# A nanobody against a GlcG/HbpS family heme-binding protein

The target was a GlcG/HbpS family heme-binding protein from Pseudomonadota, possibly a single domain of it. The site was largely helical, bordered by loop residues. All structures and effects on binding were computed rather than measured.

Target sequence: MTYALDSSIAQKLIVCATGMAASEYARPICVAICDDNGFLVAFLREPKSPIRSIAIAQSKAYTAARMSVETAAFHERLLQERLQLGDFCDECLTSLPGGAPVHHHDGRVIGAIGVSGLTADQDQTIATGVSREWSRKIVG

Starting nanobody: EVQLVESGGGLVQAGGSLRLFCAASGFTLSDYLIAWLRQAPGKRREWVALITTEGFALYADSVKDRFTISRDNAKNTVSLQMNSLKPEDTAIYFCARVYTGKLDLWGQGTQVTVSS

Predicted complex (target, then binder):
């Protein structure tokens, strides 16, 4: 039986992300959760978060799922290999930091989270932190 | 009136443990996401941990695997178990209620001092 990311889990991940953003940065965010195929499972826009973050958070979650990496790491890969997003033939990809895959304890990607509305580093810190803690709960 | 009150702080040797408590009066803690934050002298306040209404917990990297947040709905409290304490954990610790994307209620804080 394969563990899948369902809407109940997605809602819990969103609550953790918004709670972390409020507690550490006191700023509203957009959070997107997608499954391992990159299909959106849940999305939340906190009021007053930037409107541009609506699409950006979704693209970050999508990219993290489809590429199986944090979007910060994907950004570094593009720089190091001198690639452009268009080389991947997928208009939904973004290289903006703030996306992280969510893993099963066996290493499989079961979904992803995308965070937008803060600085790039802050977005990535939230995404990575929420993803890491969820992976720990699956193992325990 | 609504209040949060922290307790359990003190002086402890490095490697030791403390348990902090956050008690609410005037409202039901189980209805809210509760965070622990800390502030060392001359530093910005930083987030430590949070717990959702359903008991899901999240931790800052600096305290992960050493601290455990939990809630006791019967006593209307949230606690923070702090193990393997380090001198850099020295700070005033606050609990706070999260509402509408911000911290809208704070306690007065409890001092934790970790000696080397």
């Amino acid at each position: 039986m394969t563990y899948a990311l369902d809407s109940s889990i997605a809602q819990k991940l969103i609550v953790c992300a918004t709670g972390m953003a409020a507690s550490e940065y006191a700023r509203p965010i957009c959070v997107a959760i997608c499954d391992d195929n990159g299909f959106l499972v849940a999305f939340l826009r906190e009021p007053k978060s930037p409107i541009r973050s609506i699409a950006i958070a979704q693209s970050k979650a999508y990219t993290a799922a489809r590429m199986s990496v944090e979007t910060a790491a994907f950004h570094e890969r593009l720089l190091q290999e001198r690639l452009q997003l268009g080389d991947f033939c997928d208009e939904c990809l973004t290289s903006l930091p703030g996306g992280a895959p969510v893993h099963h304890h066996d290493g499989r990607v079961i979904g992803a989270i995308g965070v937008s509305g803060l600085t790039a580093d802050q977005d990535q810190t939230i995404a990575t932190g929420v993803s890491r803690e969820w992976s720990r709960k699956i193992v325990g | 009136e609504v209040q949060l009150v922290e307790s359990g702080g003190g002086l402890v040797q490095a490697g030791g443990s403390l348990r902090l408590f956050c008690a609410a009066s005037g409202f039901t803690l189980s209805d809210y996401l509760i965070a622990w934050l800390r502030q060392a002298p001359g530093k910005r306040r930083e987030w430590v941990a949070l717990i959702t209404t359903e008991g899901f917990a999240l931790y800052a990297d600096s305290v992960k695997d050493r601290f455990t947040i939990s809630r006791d709905n019967a006593k209307n409290t949230v606690s923070l178990q702090m193990n393997s304490l380090k001198p850099e954990d020295t700070a005033i610790y606050f609990c706070a209620r999260v509402y509408t994307g911000k911290l809208d209620l704070w306690g007065q804080g409890t001092q934790v001092t970790v000696s080397s």

Numbering is sequential along each chain, without an antibody scheme.

Initially, the nanobody's framework residue Trp47 lay against target Met20, Ser23 and Glu24. In CDR2, Leu50 covered target Gly19 and Met20, while Phe56 and Leu58 reached a second helical stretch around Glu133 and Trp134. Binder Glu54 and Asp61 formed salt bridges with target Lys12 and Arg132, respectively. Each design was made from, and compared with, the best so far, called the working design.

## Design 1: F56Y

F56Y in CDR2 gave a predicted loss. Phe56 had rested against target Trp134 and Lys137, but the tyrosine variant could not be placed reliably. The added hydroxyl may have been hard to accommodate against these largely nonpolar side-chain surfaces. Phe56 stayed.

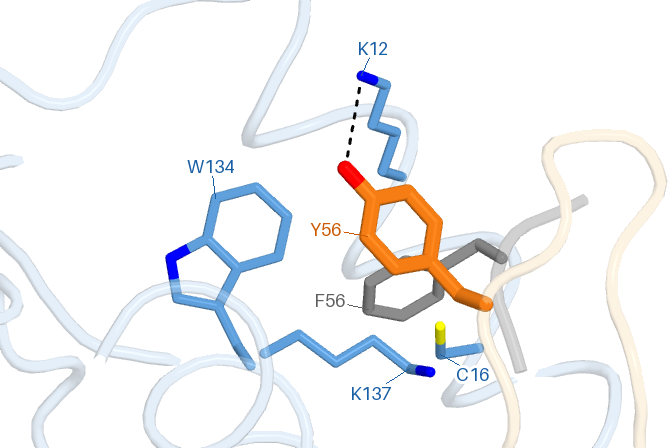
F56Y near target Trp134 and Lys137, with the old side chain in gray, the new one in orange and target residues in blue. Dashes in these pictures mark polar contacts in a single prediction; a bond that most other predictions lack is treated as absent in the text.

## Design 2: G101A

G101A in CDR3 ranked better and became the working design. Glycine had only grazed target Ala22 and Glu46, whereas alanine sat against Pro28, a natural nonpolar partner for a methyl group. That contact plausibly explained the gain. Binder Lys102 also settled against target Ala26, although Leu50 lost contact with Met20.

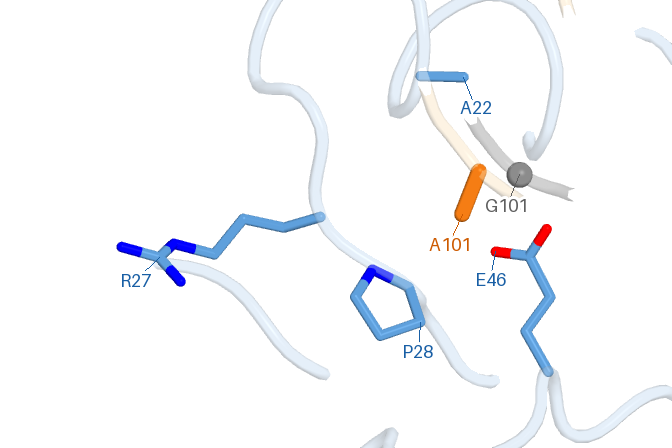
G101A with target Ala22, Arg27, Pro28 and Glu46.

## Design 3: E54D

Shortening a CDR2 side chain with E54D left predicted binding about the same. Both acids formed a salt bridge with target Lys12, suggesting that either length could serve. Elsewhere, binder Trp47 gained a backbone hydrogen bond to Glu24, and Lys102 lost its contact with Ala26. The mutation was not adopted.

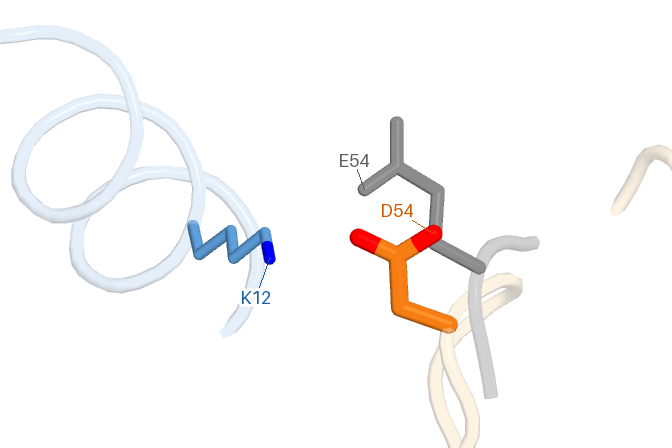
E54D beside target Lys12.

## Design 4: L50V, A57Q, Y59N and K102A

Together, L50V, A57Q and Y59N in CDR2 and K102A in CDR3 produced a large predicted loss and were discarded. Leu50 had covered target Gly19 and Lys102 had met Ala26, while Ala57 and Tyr59 had brushed Lys137 and Glu133, respectively. Shortening residues 50 and 102 may have removed useful packing, but no dependable pose emerged and no single mutation could be blamed.

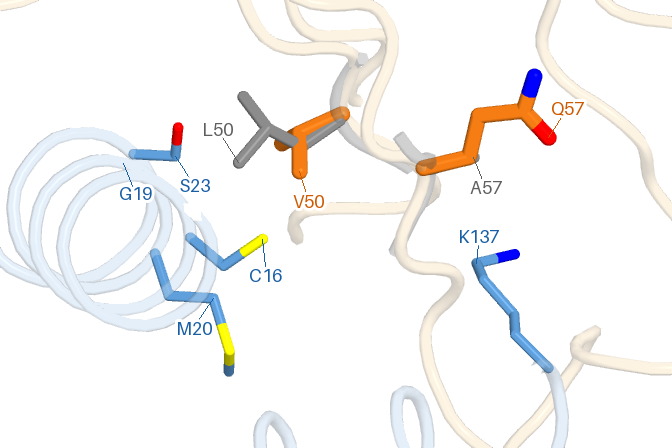
L50V and A57Q overlaid on the earlier pose, near target Gly19, Met20 and Lys137.

## Design 5: A57S and A101S

The predicted effect of A57S with A101S was neutral. In CDR2, the faint contact of residue 57 moved from target Lys137 to Glu133. In CDR3, Ser101 kept the Pro28 contact and hydrogen-bonded to Glu46. Binder Trp47 and Leu50 also gained contacts, but the framework salt bridges from Asp61 to target Arg132 and Asp65 to Arg136 disappeared, perhaps offsetting these additions. Both alanines stayed.

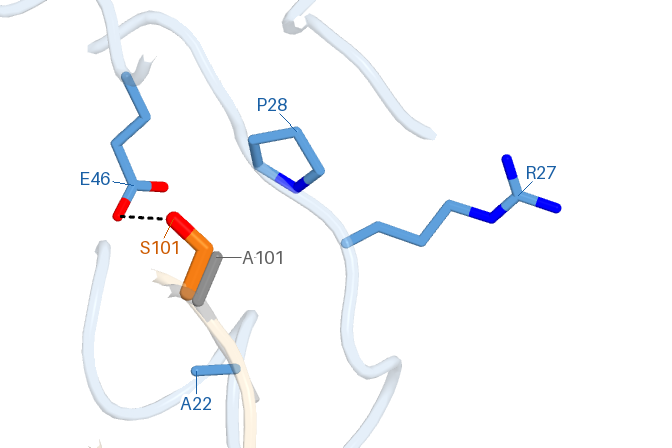
A101S with target Pro28 and Glu46.

## Design 6: T100G

With T100G in CDR3, the nanobody was expected to be a stronger binder, and the mutation was kept. Neither residue touched the target consistently, so direct contacts did not explain the result. Binder Trp47 gained a hydrogen bond to target Ser23, and glycine's backbone freedom may have let the nanobody seat differently.

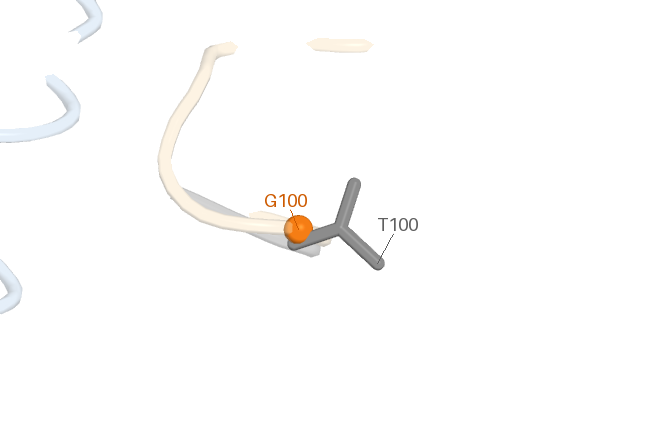
T100G, with no target residue close enough to be drawn.

## Design 7: K102R and D104N

K102R and D104N, both in CDR3, ranked level with the working design and were set aside. Arginine, long and positive like lysine, made the same glancing contacts with target Ala22 and Ala26. Residue 104 had no lasting partner on the target, with or without its charge.

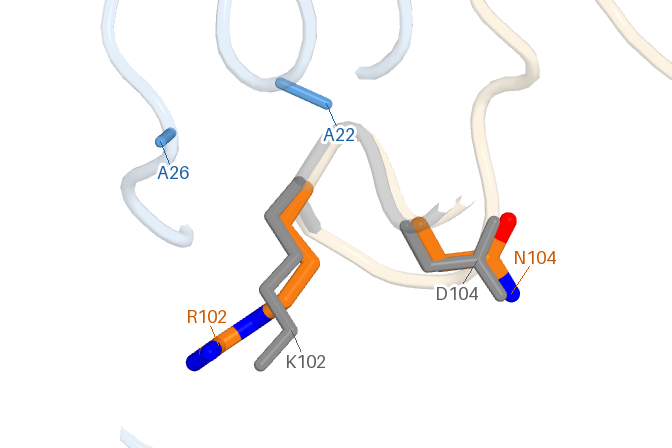
K102R and D104N, with target Ala22 and Ala26.

## Design 8: K102V

K102V ranked far worse. Valine skimmed target Ala22 and Ala26 just as lysine had, so local contacts offered little explanation. Binder Trp47 lost its hydrogen bond to Ser23, while Leu50 regained Met20. A short side chain branching next to the backbone may have suited this loop poorly. Lys102 was retained.

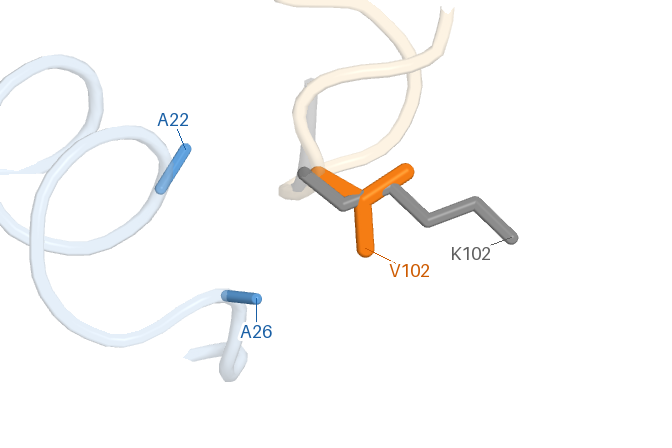
K102V beside target Ala22 and Ala26.

## Design 9: K102R

On its own, K102R made no appreciable predicted difference. Arginine kept a slight contact with target Ala22 but not Ala26, consistent with a position that tolerated long, flexible polar residues. The working design was unchanged.

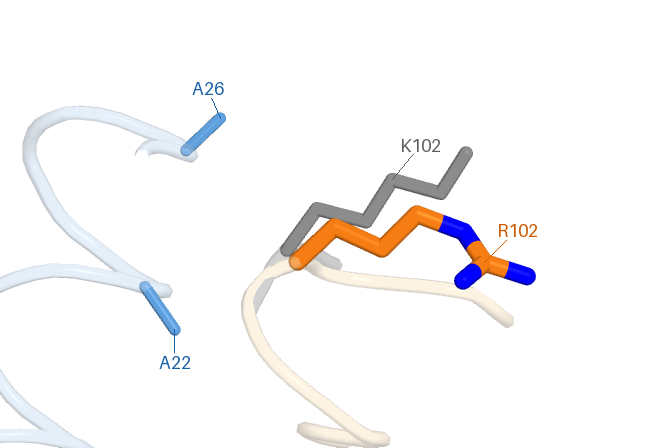
K102R beside target Ala22 and Ala26.

## Design 10: L33V, A35E, L50V and A57T

The predicted effect of L33V and A35E in CDR1, combined with L50V and A57T in CDR2, was strongly negative. Leu33 and Leu50 had lain against target Val15 and Gly19, with Ala35 just reaching Ser23 and Ala57 near Glu133 and Lys137. The variant's placement was uncertain. Shorter side chains may have left gaps, or glutamate may have brought charge into a confined space. None of the four was kept.

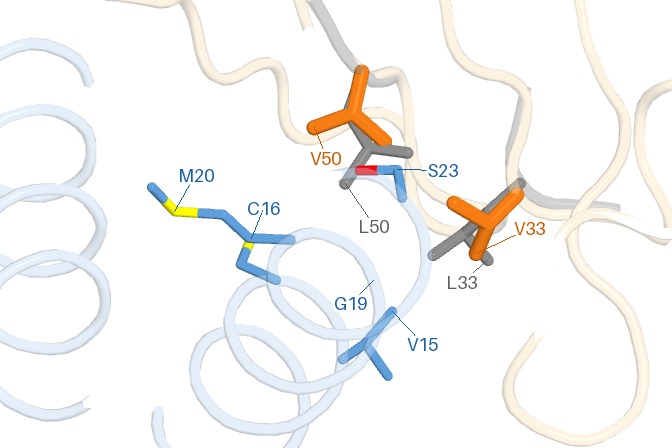
L50V and L33V overlaid on the earlier pose, near target Val15 and Gly19.

## Design 11: L33Y

A large predicted loss followed L33Y in CDR1, and it was rejected. Leucine had made an aliphatic contact with target Val15, whereas the tyrosine variant found no convincing binding position. A rigid ring with a polar tip probably fitted poorly against this part of the helix.

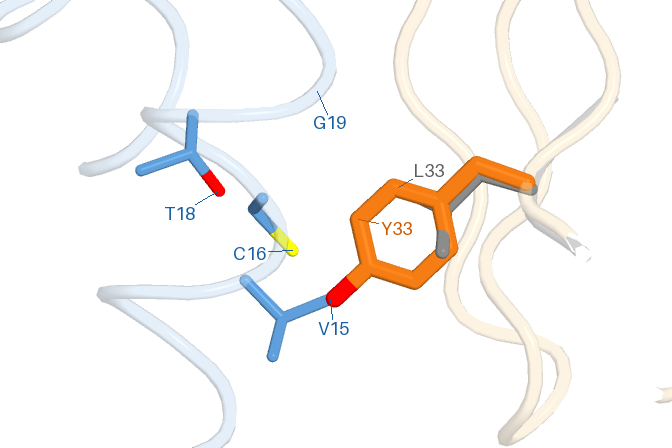
L33Y overlaid on the earlier pose, near target Val15, Cys16, Thr18 and Gly19.

## Design 12: D31N, A57G, Y59N and K102Q

D31N, A57G, Y59N and K102Q together yielded a predicted gain and formed the new working design. In CDR2, marginal contacts gave way to backbone hydrogen bonds, from Gly57 to target Lys137 and from Asn59 to Glu133. Smaller residues may have allowed a closer approach to this helix. In CDR3, Gln102 rested on Ala26, while residue 31 in CDR1 still had no regular target contact. Binder Trp47 lost its bond to Ser23. The credit belonged to the set, especially as Y59N had also appeared in an unfavorable combination.

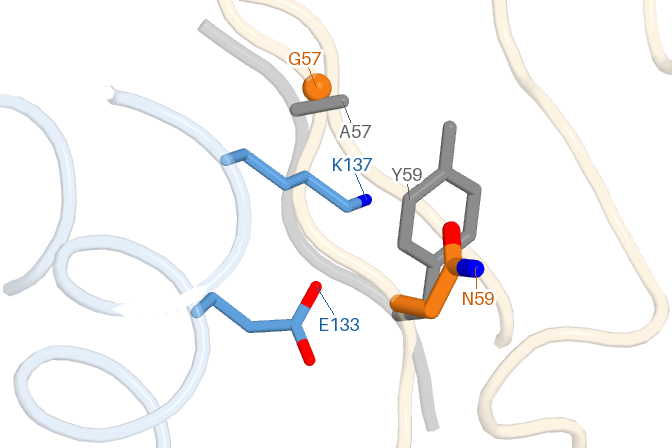
A57G and Y59N with target Glu133 and Lys137.

## Design 13: T52I and E54D

Pairing T52I with E54D in CDR2 had a positive predicted effect, and both were carried forward. Threonine had scarcely reached target Val15 and Cys16, whereas the larger, nonpolar isoleucine fitted against both. Asp54 formed a salt bridge with Lys12, which Glu54 had by then only grazed. Binder Leu58 lost contact with Val130. The earlier neutrality of E54D alone pointed toward Ile52, although that comparison came from a different background.

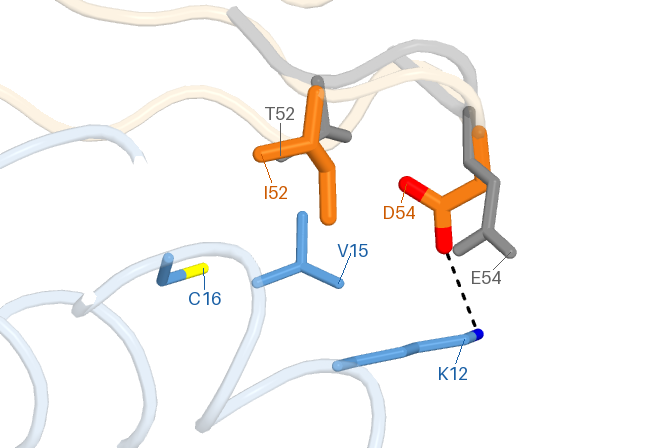
T52I and E54D with target Lys12, Val15 and Cys16.

## Design 14: L50R

L50R was expected to be a much weaker binder and was dropped. Leucine had covered target Gly19, whose lack of a side chain exposes the helix backbone. No reliable complex was obtained with arginine, probably because its long, charged side chain suited neither the space nor the nonpolar surroundings.

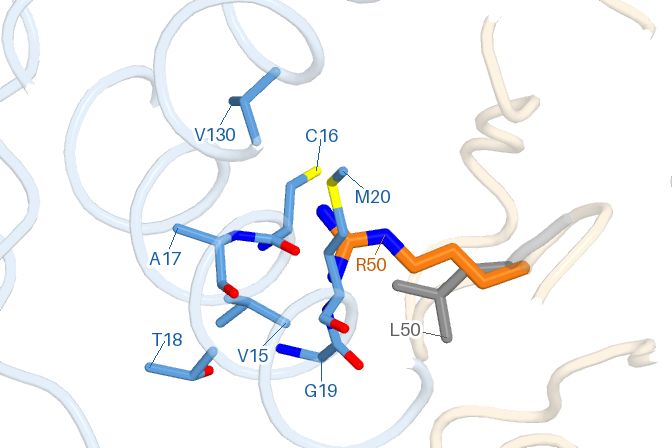
L50R overlaid on the earlier pose, near target Cys16, Gly19 and Met20.

## Design 15: L50F and G100Y

Introducing L50F and G100Y caused a steep predicted loss, so neither was retained. Phe50 spread beyond target Gly19 onto Cys16 and Met20, while Tyr100 lost glycine's slight contacts with Ala22 and Glu46. Binder Leu58 and Asp65 gained contacts with Val130 and Arg136, respectively, but Leu33 lost Val15. Either ring might have disturbed the fit, and broader contact did not mean a better ranking.

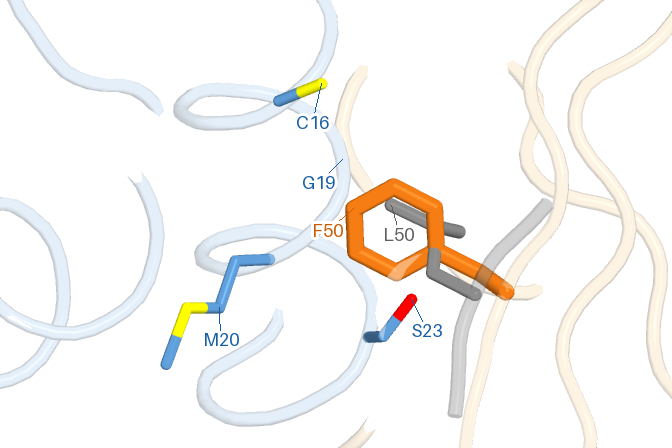
L50F with target Cys16, Gly19, Met20 and Ser23.

## Design 16: L50H, I52T, F56Y and L58A

The CDR2 mutations L50H, I52T, F56Y and L58A ranked far worse and were not kept. Leu50 had covered target Gly19, and Ile52, Phe56 and Leu58 had all met Cys16, with further contacts to Val15, Glu133, Trp134 and Lys137 among them. The variant had no trustworthy pose. Making this cluster more polar and less bulky probably undermined its packing, though only F56Y had been tested alone.

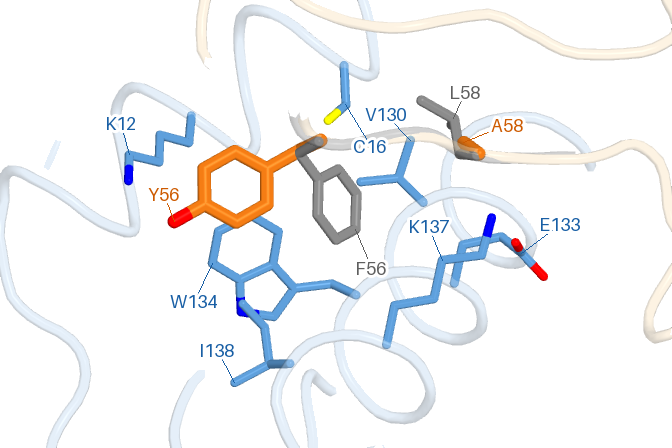
F56Y and L58A overlaid on the earlier pose, near target Cys16, Glu133, Trp134 and Lys137.

## The final design and what the target favored

Design 13 was the best overall, ranking far better than the start, with a confidently predicted interface. It carried D31N, T52I, E54D, A57G, Y59N, T100G, G101A and K102Q.

Final nanobody: EVQLVESGGGLVQAGGSLRLFCAASGFTLSNYLIAWLRQAPGKRREWVALIITDGFGLNADSVKDRFTISRDNAKNTVSLQMNSLKPEDTAIYFCARVYGAQLDLWGQGTQVTVSS

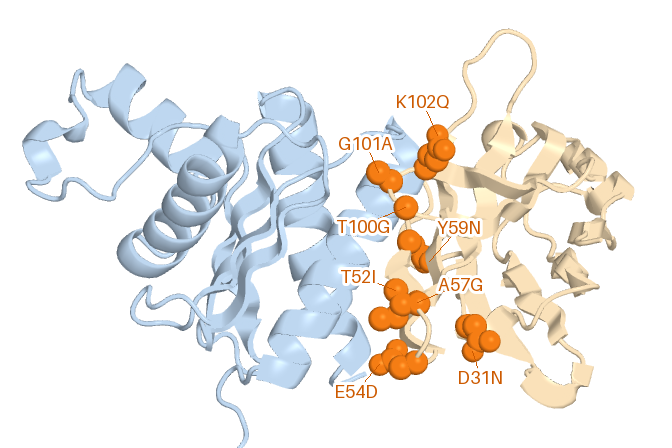
The final complex, with the target in pale blue, the nanobody in pale orange and side chains that differ from the start as orange spheres.

The predictions favored a closely fitted hydrophobic center. Binder Leu33, Leu50 and Ile52 covered target Val15, Cys16 and Gly19, while Phe56 and Leu58 spanned from Cys16 to the helix bearing Glu133 and Trp134. Trp47 and Leu103, never varied, met target Ser23.

Around this center, the favored design had acids at binder positions 54, 61 and 65, facing target Lys12, Arg132 and Arg136, and backbone hydrogen bonds from Gly57 and Asn59. In CDR3, the predictions favored glycine at 100, a long polar residue at 102, and a small side chain at 101, where alanine met target Pro28 and formed a backbone hydrogen bond with Arg27.

They argued against tyrosine at 33 or 56, valine at 102 and arginine at 50. Every design that replaced Leu50 ranked far worse, though usually alongside other mutations, making leucine the safest predicted choice over target Gly19.